Mutating a minibinder against a nuclear transport factor 2 family protein

The target is a nuclear transport factor 2 family protein from Ohtaekwangia sp.

Target sequence: MKQLLVFCILLLCCCAQKPETKQDQLTQQEVESIVDRYDQAWNNKDTLQVNELLGPDYIYFNSEGGLSTRMESLQFLGDTSFVILNARRSEVETKISGNVAVVSSHWKGELVWKGDSIHDNQRCGQVYMKRDGKIQLISEHCIAIKELKR

Starting binder sequence: QDERERKKEILRLKLESNEEFYEDDLEDYKEAAKEGDSEETQKKMARYRDSMEEDMEEIEQIQKELEALQ

The two are predicted to dock like this:
């Protein structure tokens, strides 16, 4: 004779997914504003303001497949061998999902690095995140455009 | 004196770069105009026109800065 032990364990697992608060939701206007603020800070080599706008774990993916950390990006921007002659972000498209925005754009840059001219023509993606009411750039990648639209 | 001349040289390079951006934007505007009259094409042309206006404003600002250093 087999004894069947039936244990009905009623586990009310309230998997409380932490709801996104209204304060952490992004709007289109907020994203447009932060993109402009970031570009003004970067193009003016304002390392203090860029430092405030970069998230603590910020990573940049360059066109050659390399990585730059937050600190490396700030050191590069502050290097006197780096000169920004002109720069433009255009074709800005934003996709918002709660507290995260993915921004695609076209970036043109005329730069000098250690005396060498650099002509950047890139498709860039930026990820912005709002946390505790603060919006920061948490990653960016730029891909060189192989064929110029001209 | 050396700093003044260095600043003027950087400003001349910036001026040349903005003039190139203007020429690129004008070319892009002309190419878009050949694509037809769609809403998408009109948006492109408006973007390039706005970009040309930005280029001209920056050129004018750089010229004022150069004049102030004469």
């Amino acid at each position: 004779m087999k004894q069947l032990l039936v244990f009905c364990i009623l586990l009310l697992c309230c998997c409380a997914q932490k709801p996104e608060t209204k304060q952490d939701q992004l709007t289109q206007q907020e994203v447009e504003s932060i993109v402009d603020r970031y570009d003004q800070a970067w193009n003016n080599k304002d390392t203090l303001q860029v430092n405030e706008l970069l998230g603590p774990d910020y990573i940049y993916f360059n066109s050659e497949g390399g990585l730059s950390t937050r600190m490396e990006s700030l050191q590069f921007l502050g290097d006197t061998s780096f000169v920004i002659l002109n720069a433009r972000r255009s074709e800005v498209e934003t996709k918002i999902s709660g507290n995260v925005a993915v921004v695609s754009s076209h970036w043109k840059g005329e730069l000098v690095w250690k005396g060498d001219s650099i002509h950047d023509n890139q498709r860039c993606g930026q990820v912005y995140m709002k946390r505790d009411g603060k919006i920061q750039l948490i990653s960016e990648h730029c891909i060189a455009i192989k064929e110029l639209k001209r | 004196q050396d700093e003044r001349e260095r600043k003027k040289e950087i400003l001349r390079l910036k001026l040349e770069s903005n003039e190139e951006f203007y020429e690129d934007d004008l070319e892009d505007y002309k190419e878009a105009a050949k694509e037809g009259d769609s809403e998408e094409t009109q948006k492109k042309m408006a973007r390039y026109r706005d970009s040309m206006e930005e280029d001209m404003e920056e050129i004018e600002q750089i010229q004022k800065e150069l004049e102030a250093l004469q």

None of these binders has been made or assayed; all structures and binding effects are predictions.

1. The starting design is the first parent, and the mutant carries S17N and D24G in helix 1. Binder Ser17 rests against target Glu110, and binder Asp24 forms a salt bridge with target Lys108. The mutant scores far below the parent and has no reliable placement on the target. Glycine gives up the charge pair and tends to loosen helices, but either mutation could be responsible.

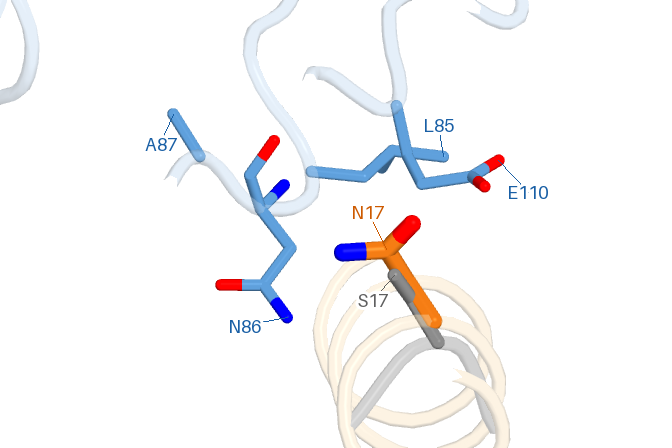
S17N near target Leu85, Asn86 and Glu110, overlaid on the parent's pose, with the old side chain gray, the new one orange and target residues blue. Here and below, any dashes link polar atoms that lie close in one sampled model; the description keeps to bonds found in a majority of the models.

2. T41A changes binder Thr41, a helix 2 residue with no consistent target contact. The mutant scores level with the parent, which is retained. Alanine stays clear of the target too, so the position probably matters little to the interface.

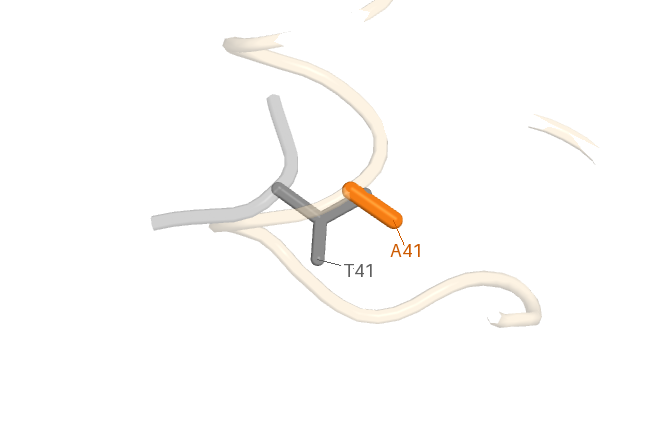
T41A, with no target residue close enough to draw.

3. K14L and F21Q are combined in helix 1. Binder Lys14 lies against target Leu85, while binder Phe21 covers target Asn86, Arg88, Lys108 and Glu110. In silico, the pair underperforms the parent by a wide margin, and its docking is uncertain. Glutamine lacks a flat ring to lay over those side chains, a plausible cost that cannot be separated here from that of K14L.

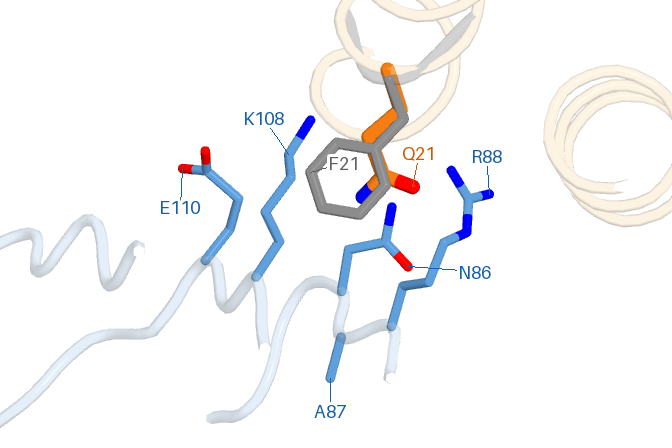
F21Q overlaid on the parent's pose, near target Asn86, Arg88, Lys108 and Glu110.

4. D24W replaces the binder aspartate that pairs with target Lys108. This mutant scores below the parent, with no dependable binding geometry. Like the earlier glycine, tryptophan is uncharged, which suggests that the salt bridge is useful and that bulk does not replace it.

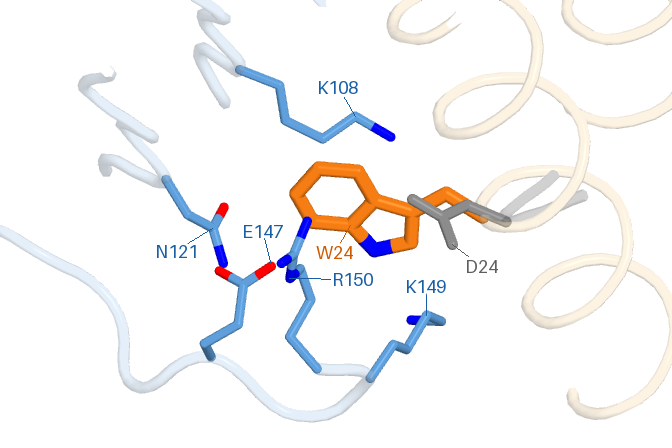
D24W with nearby target residues, including Lys108, Lys149 and Arg150.

5. K14F puts an aromatic ring in place of binder Lys14, the neighbor of target Leu85. The result falls far below the parent, and the complex is no longer modelled with confidence. A nonpolar residue might seem a natural partner for leucine, yet lysine's flexible chain or charged tip apparently matters. Its contact alone does not explain so large a loss.

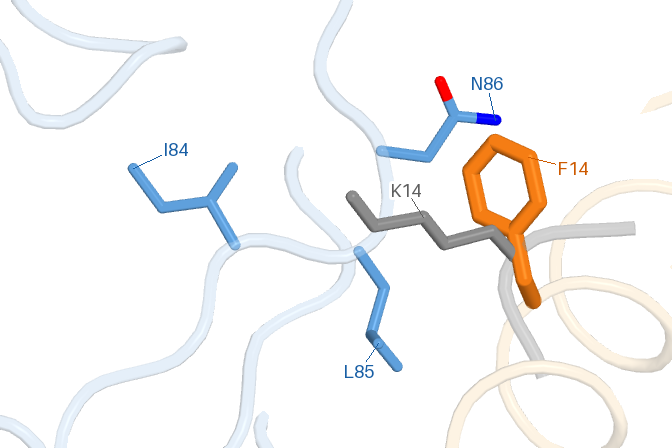
K14F beside target Ile84, Leu85 and Asn86.

6. D28W and D55N alter one binder aspartate in each helix. Asp28 forms a salt bridge with target Arg150, and Asp55 forms one with target Arg88. The mutant underperforms the parent in silico and finds no clear position on the target. Removing negative charge opposite these arginines is a likely cause, though the share of each mutation is unknown.

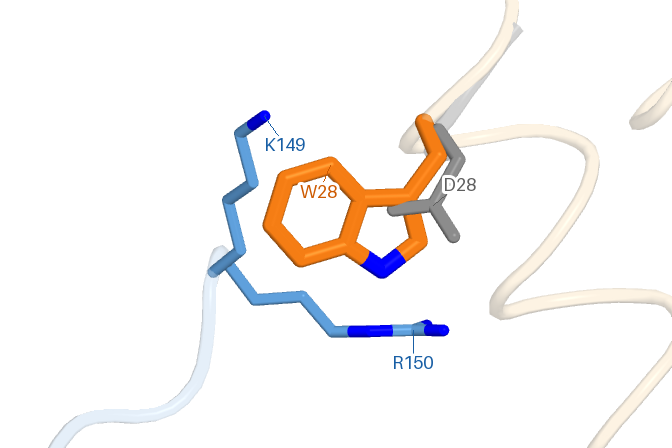
D28W overlaid on the parent's pose, near target Lys149 and Arg150.

7. The mutant carries D25Y in helix 1 and R47W in helix 2. Binder Asp25 pairs with target Arg88, and binder Arg47 only grazes target Glu91. It scores far above the parent and becomes the new parent. Tyr25 now lies against target Arg88 and Lys108, and Trp47 covers target Ser90, Glu91 and Val92. Binder Phe21 also reaches target Ala87 and Gly109, while binder Tyr48 gains a hydrogen bond to target Glu91. Aromatic faces suit the long chains and cationic ends of arginine and lysine, and tryptophan can bury a broad patch of strand and loop. The larger contact surface probably outweighs the lost salt bridge, but the credit belongs to the pair.

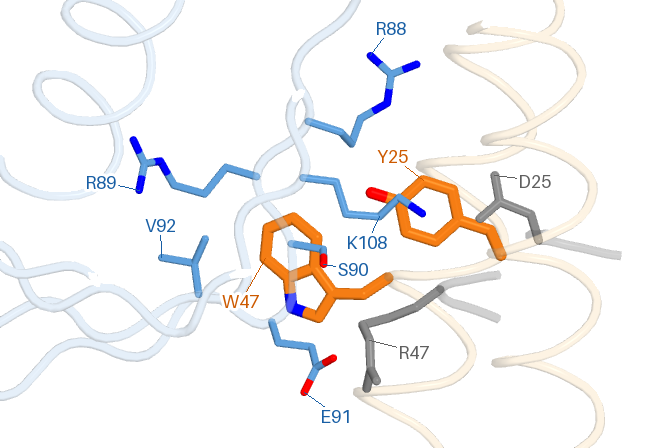
R47W and D25Y with target Arg88, Ser90, Glu91, Val92 and Lys108.

8. Y25F and K44R are tested together. Binder Tyr25 contacts target Arg88 and Lys108, and binder Lys44, in helix 2, just brushes target Glu91. The mutant scores about the same as the parent and is not carried forward. Phe25 keeps both partners, Arg44 settles against target Glu91, and binder Ser51 gains a backbone hydrogen bond with target Arg88. The tyrosine hydroxyl looks dispensable, unless the two mutations offset each other.

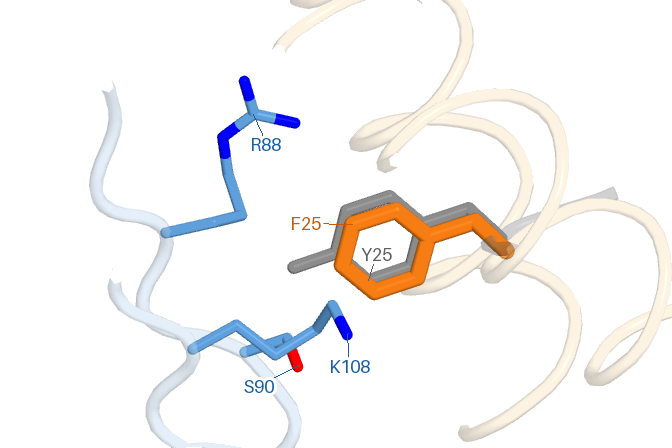
Y25F with target Arg88, Ser90 and Lys108.

9. E27A and E60A trim two binder glutamates. Glu27 in helix 1 has marginal contact with target Arg150, and Glu60 in helix 2 has no lasting partner on the target. Performance in silico is essentially unchanged, so the parent stays. Ala27 still skims target Arg150 and Ala60 remains out of contact, suggesting that these peripheral charges contribute little.

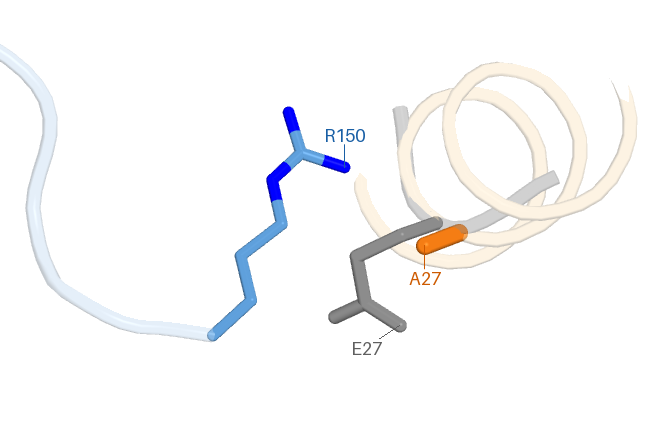
E27A near target Arg150.

10. K14I is paired with W47M. Binder Lys14 sits against target Leu85, and binder Trp47 spans target Ser90, Glu91 and Val92. The mutant lands far below the parent, without a trustworthy pose. Methionine offers less surface than tryptophan and may cover the loop poorly. However, K14F has already shown that position 14 is sensitive, so the loss cannot be assigned to W47M.

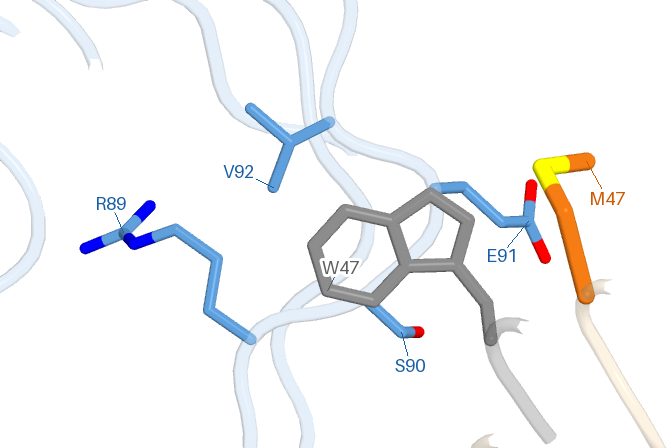
W47M with target Arg89, Ser90, Glu91 and Val92.

11. F21L and D24L place two leucines in helix 1. Binder Phe21 contacts target Asn86 through Arg88 and Lys108 through Glu110, and binder Asp24 pairs with target Lys108. The double mutant strongly underperforms the parent in silico, and its placement is unresolved. Leucine is hydrophobic and favors helices, but it supplies neither a ring nor a negative charge, and either absence could matter.

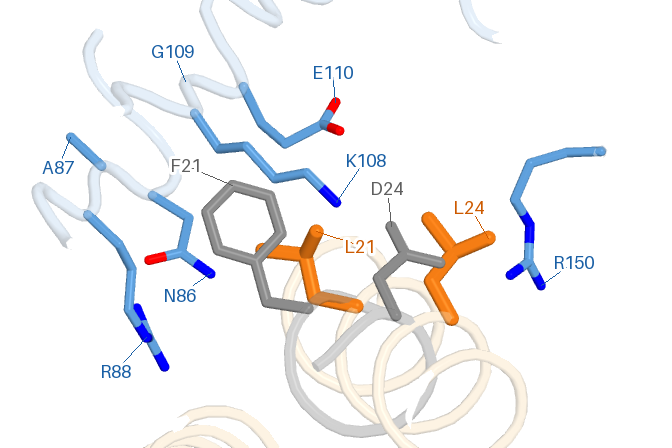
F21L and D24L with target residues including Asn86, Arg88, Lys108 and Glu110.

12. K14L returns, this time with F21M. In the parent, binder Lys14 touches target Leu85 and binder Phe21 bridges the strand segments around target Arg88 and Lys108. The mutant scores far below the parent, and no convincing bound arrangement emerges. Both substitutions offer flexible nonpolar surface, which seems insufficient at one or both sites.

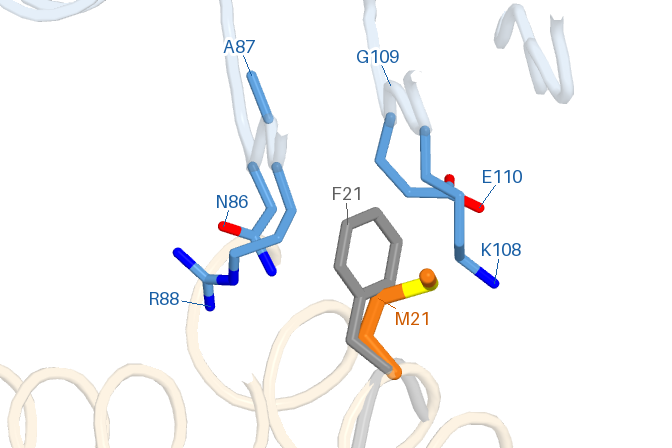
F21M overlaid on the parent's pose, near target Asn86, Arg88, Lys108 and Glu110.

13. F21M is now made alone, replacing the binder ring that lies across those same strands. It too scores far below the parent. Met21 keeps target Asn86, Arg88 and Lys108 but loses Ala87, Gly109 and Glu110, and binder Ser51 no longer leans on target Arg88. New polar contacts do not compensate: a salt bridge from binder Asp28 to target Lys108, a backbone hydrogen bond between binder Glu54 and target Arg88, and a hydrogen bond from binder Asp55 to target Asn86. This isolates the importance of Phe21, whose broad, rigid ring probably fills the site better than the glutamine, leucine or methionine tried there.

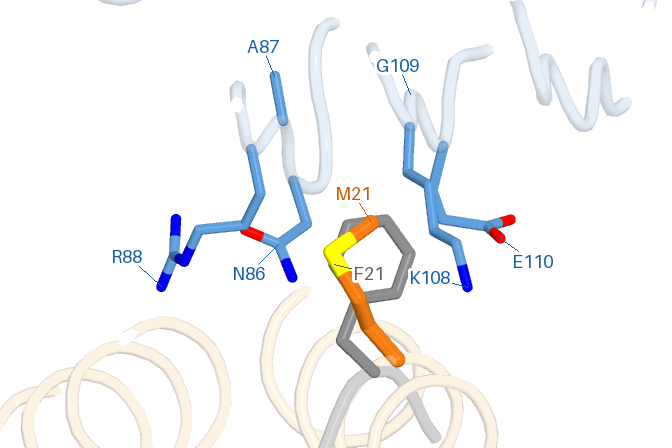
F21M with target Asn86, Ala87, Arg88, Lys108, Gly109 and Glu110.

14. Y25F is combined with S51G. Binder Tyr25 touches target Arg88 and Lys108, and binder Ser51, in helix 2, nestles against target Arg88. The mutant underperforms the parent in silico. Phe25 retains only the arginine contact, and Gly51 makes a backbone hydrogen bond to that arginine in place of serine's packing. Since Y25F was tolerated alongside K44R, suspicion falls on glycine, which removes a side chain and may weaken the helix, though S51G is not tested alone.

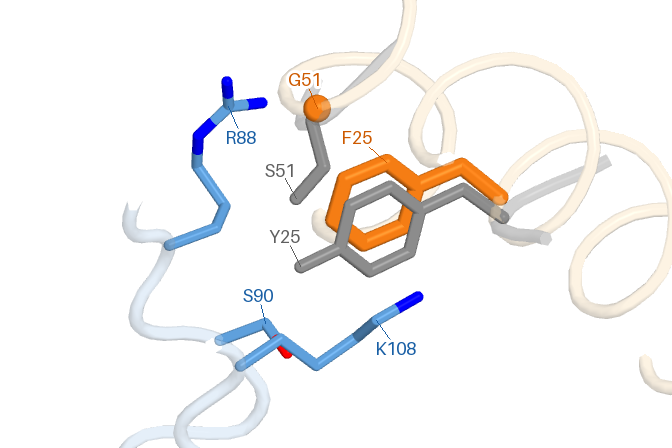
Y25F and S51G with target Arg88, Ser90 and Lys108.

15. E20R reverses the charge of binder Glu20, which sits in helix 1 close to the likewise negative target Glu110. The mutant outperforms the parent in silico and takes its place. Arg20 forms a salt bridge with target Glu110. Turning repulsion into attraction is the likely reason for the gain in predicted binding.

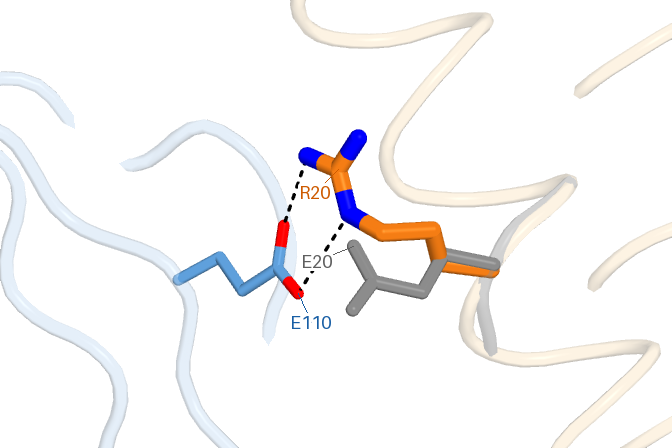
E20R with target Glu110.

16. K14A and Y25I both fall in helix 1, where binder Lys14 meets target Leu85 and binder Tyr25 meets target Arg88 and Lys108. The mutant scores far below the parent and cannot be placed with confidence. Alanine lacks lysine's reach and charge, while branched isoleucine offers no aromatic face to the target's basic residues. Either could account for the drop.

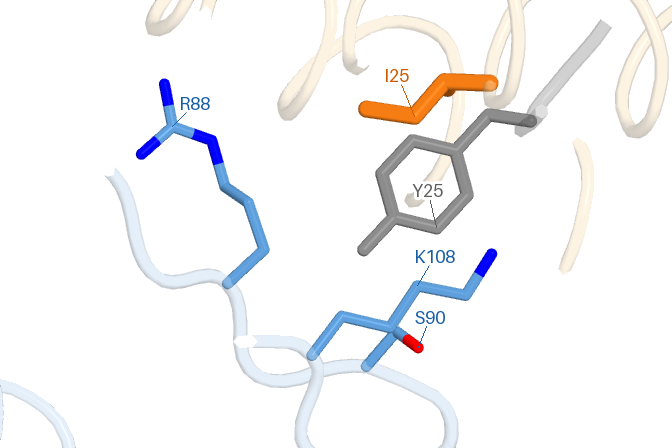
Y25I with target Arg88, Ser90 and Lys108.

17. K8I in helix 1 accompanies E58N in helix 2. Neither binder Lys8 nor binder Glu58 holds a steady target contact. The mutant scores above the parent and is carried forward. Ile8 remains away from the target, and Asn58 lightly touches target Asn86 and Arg88. Binder Ser17 gains contact with target Leu85, and binder Asp55 gains a hydrogen bond to target Asn86. The helices may seat slightly differently, but the contacts do not reveal which mutation helps.

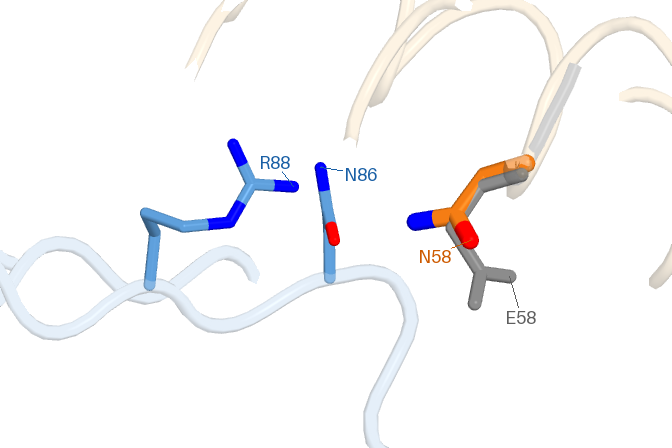
E58N with target Asn86 and Arg88.

The best design overall is mutant 17, which carries K8I, E20R, D25Y, R47W and E58N. It scores far above the starting design, and its interface is predicted with confidence.

Final binder sequence: QDERERKIEILRLKLESNERFYEDYLEDYKEAAKEGDSEETQKKMAWYRDSMEEDMENIEQIQKELEALQ

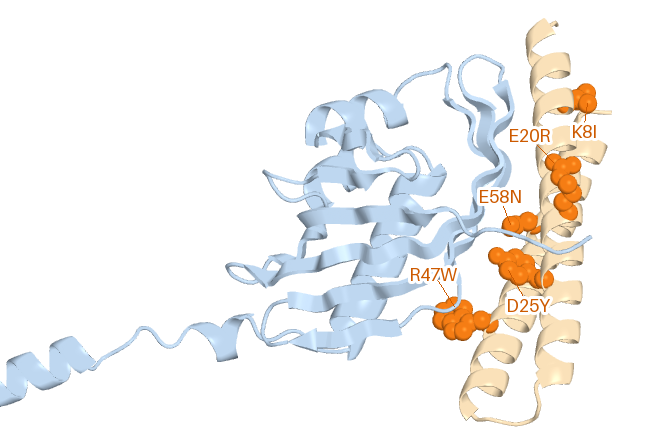
The final complex, with the target pale blue, the binder pale orange and side chains that differ from the start shown as orange spheres.

Against this target, the predictions favor aromatic side chains laid over its strands and adjoining loop, bordered by complementary charges. Binder position 21 is best served by phenylalanine, spanning target Asn86 to Arg88 and Lys108 to Glu110. Position 25 suits tyrosine, or probably phenylalanine, against target Arg88 and Lys108. Position 47 suits tryptophan over target Ser90, Glu91 and Val92, although the gains at 25 and 47 were only seen together.

Around the rings, the models favor binder Arg20 opposite target Glu110, binder Asp24 opposite target Lys108, and binder Lys14 beside target Leu85. In the final complex, binder Leu13 and Ser17 also touch target Leu85, and Ser17 hydrogen-bonds to target Glu110. Binder Asn18 and Asp55 hydrogen-bond to target Asn86, and binder Tyr48 to target Glu91. Binder Ser51, Glu54 and Asp55 gather around target Arg88, the two acids forming salt bridges.

The predictions argue against losing the ring at binder position 21, placing a negative charge at 20, or putting nonpolar residues at 14 or 24. With less certainty, because the mutations came in pairs, they also disfavor nonaromatic replacements for Tyr25 or Trp47 and glycine within the contacting helices. Alanine at peripheral positions 27, 41 and 60 makes little difference to predicted binding.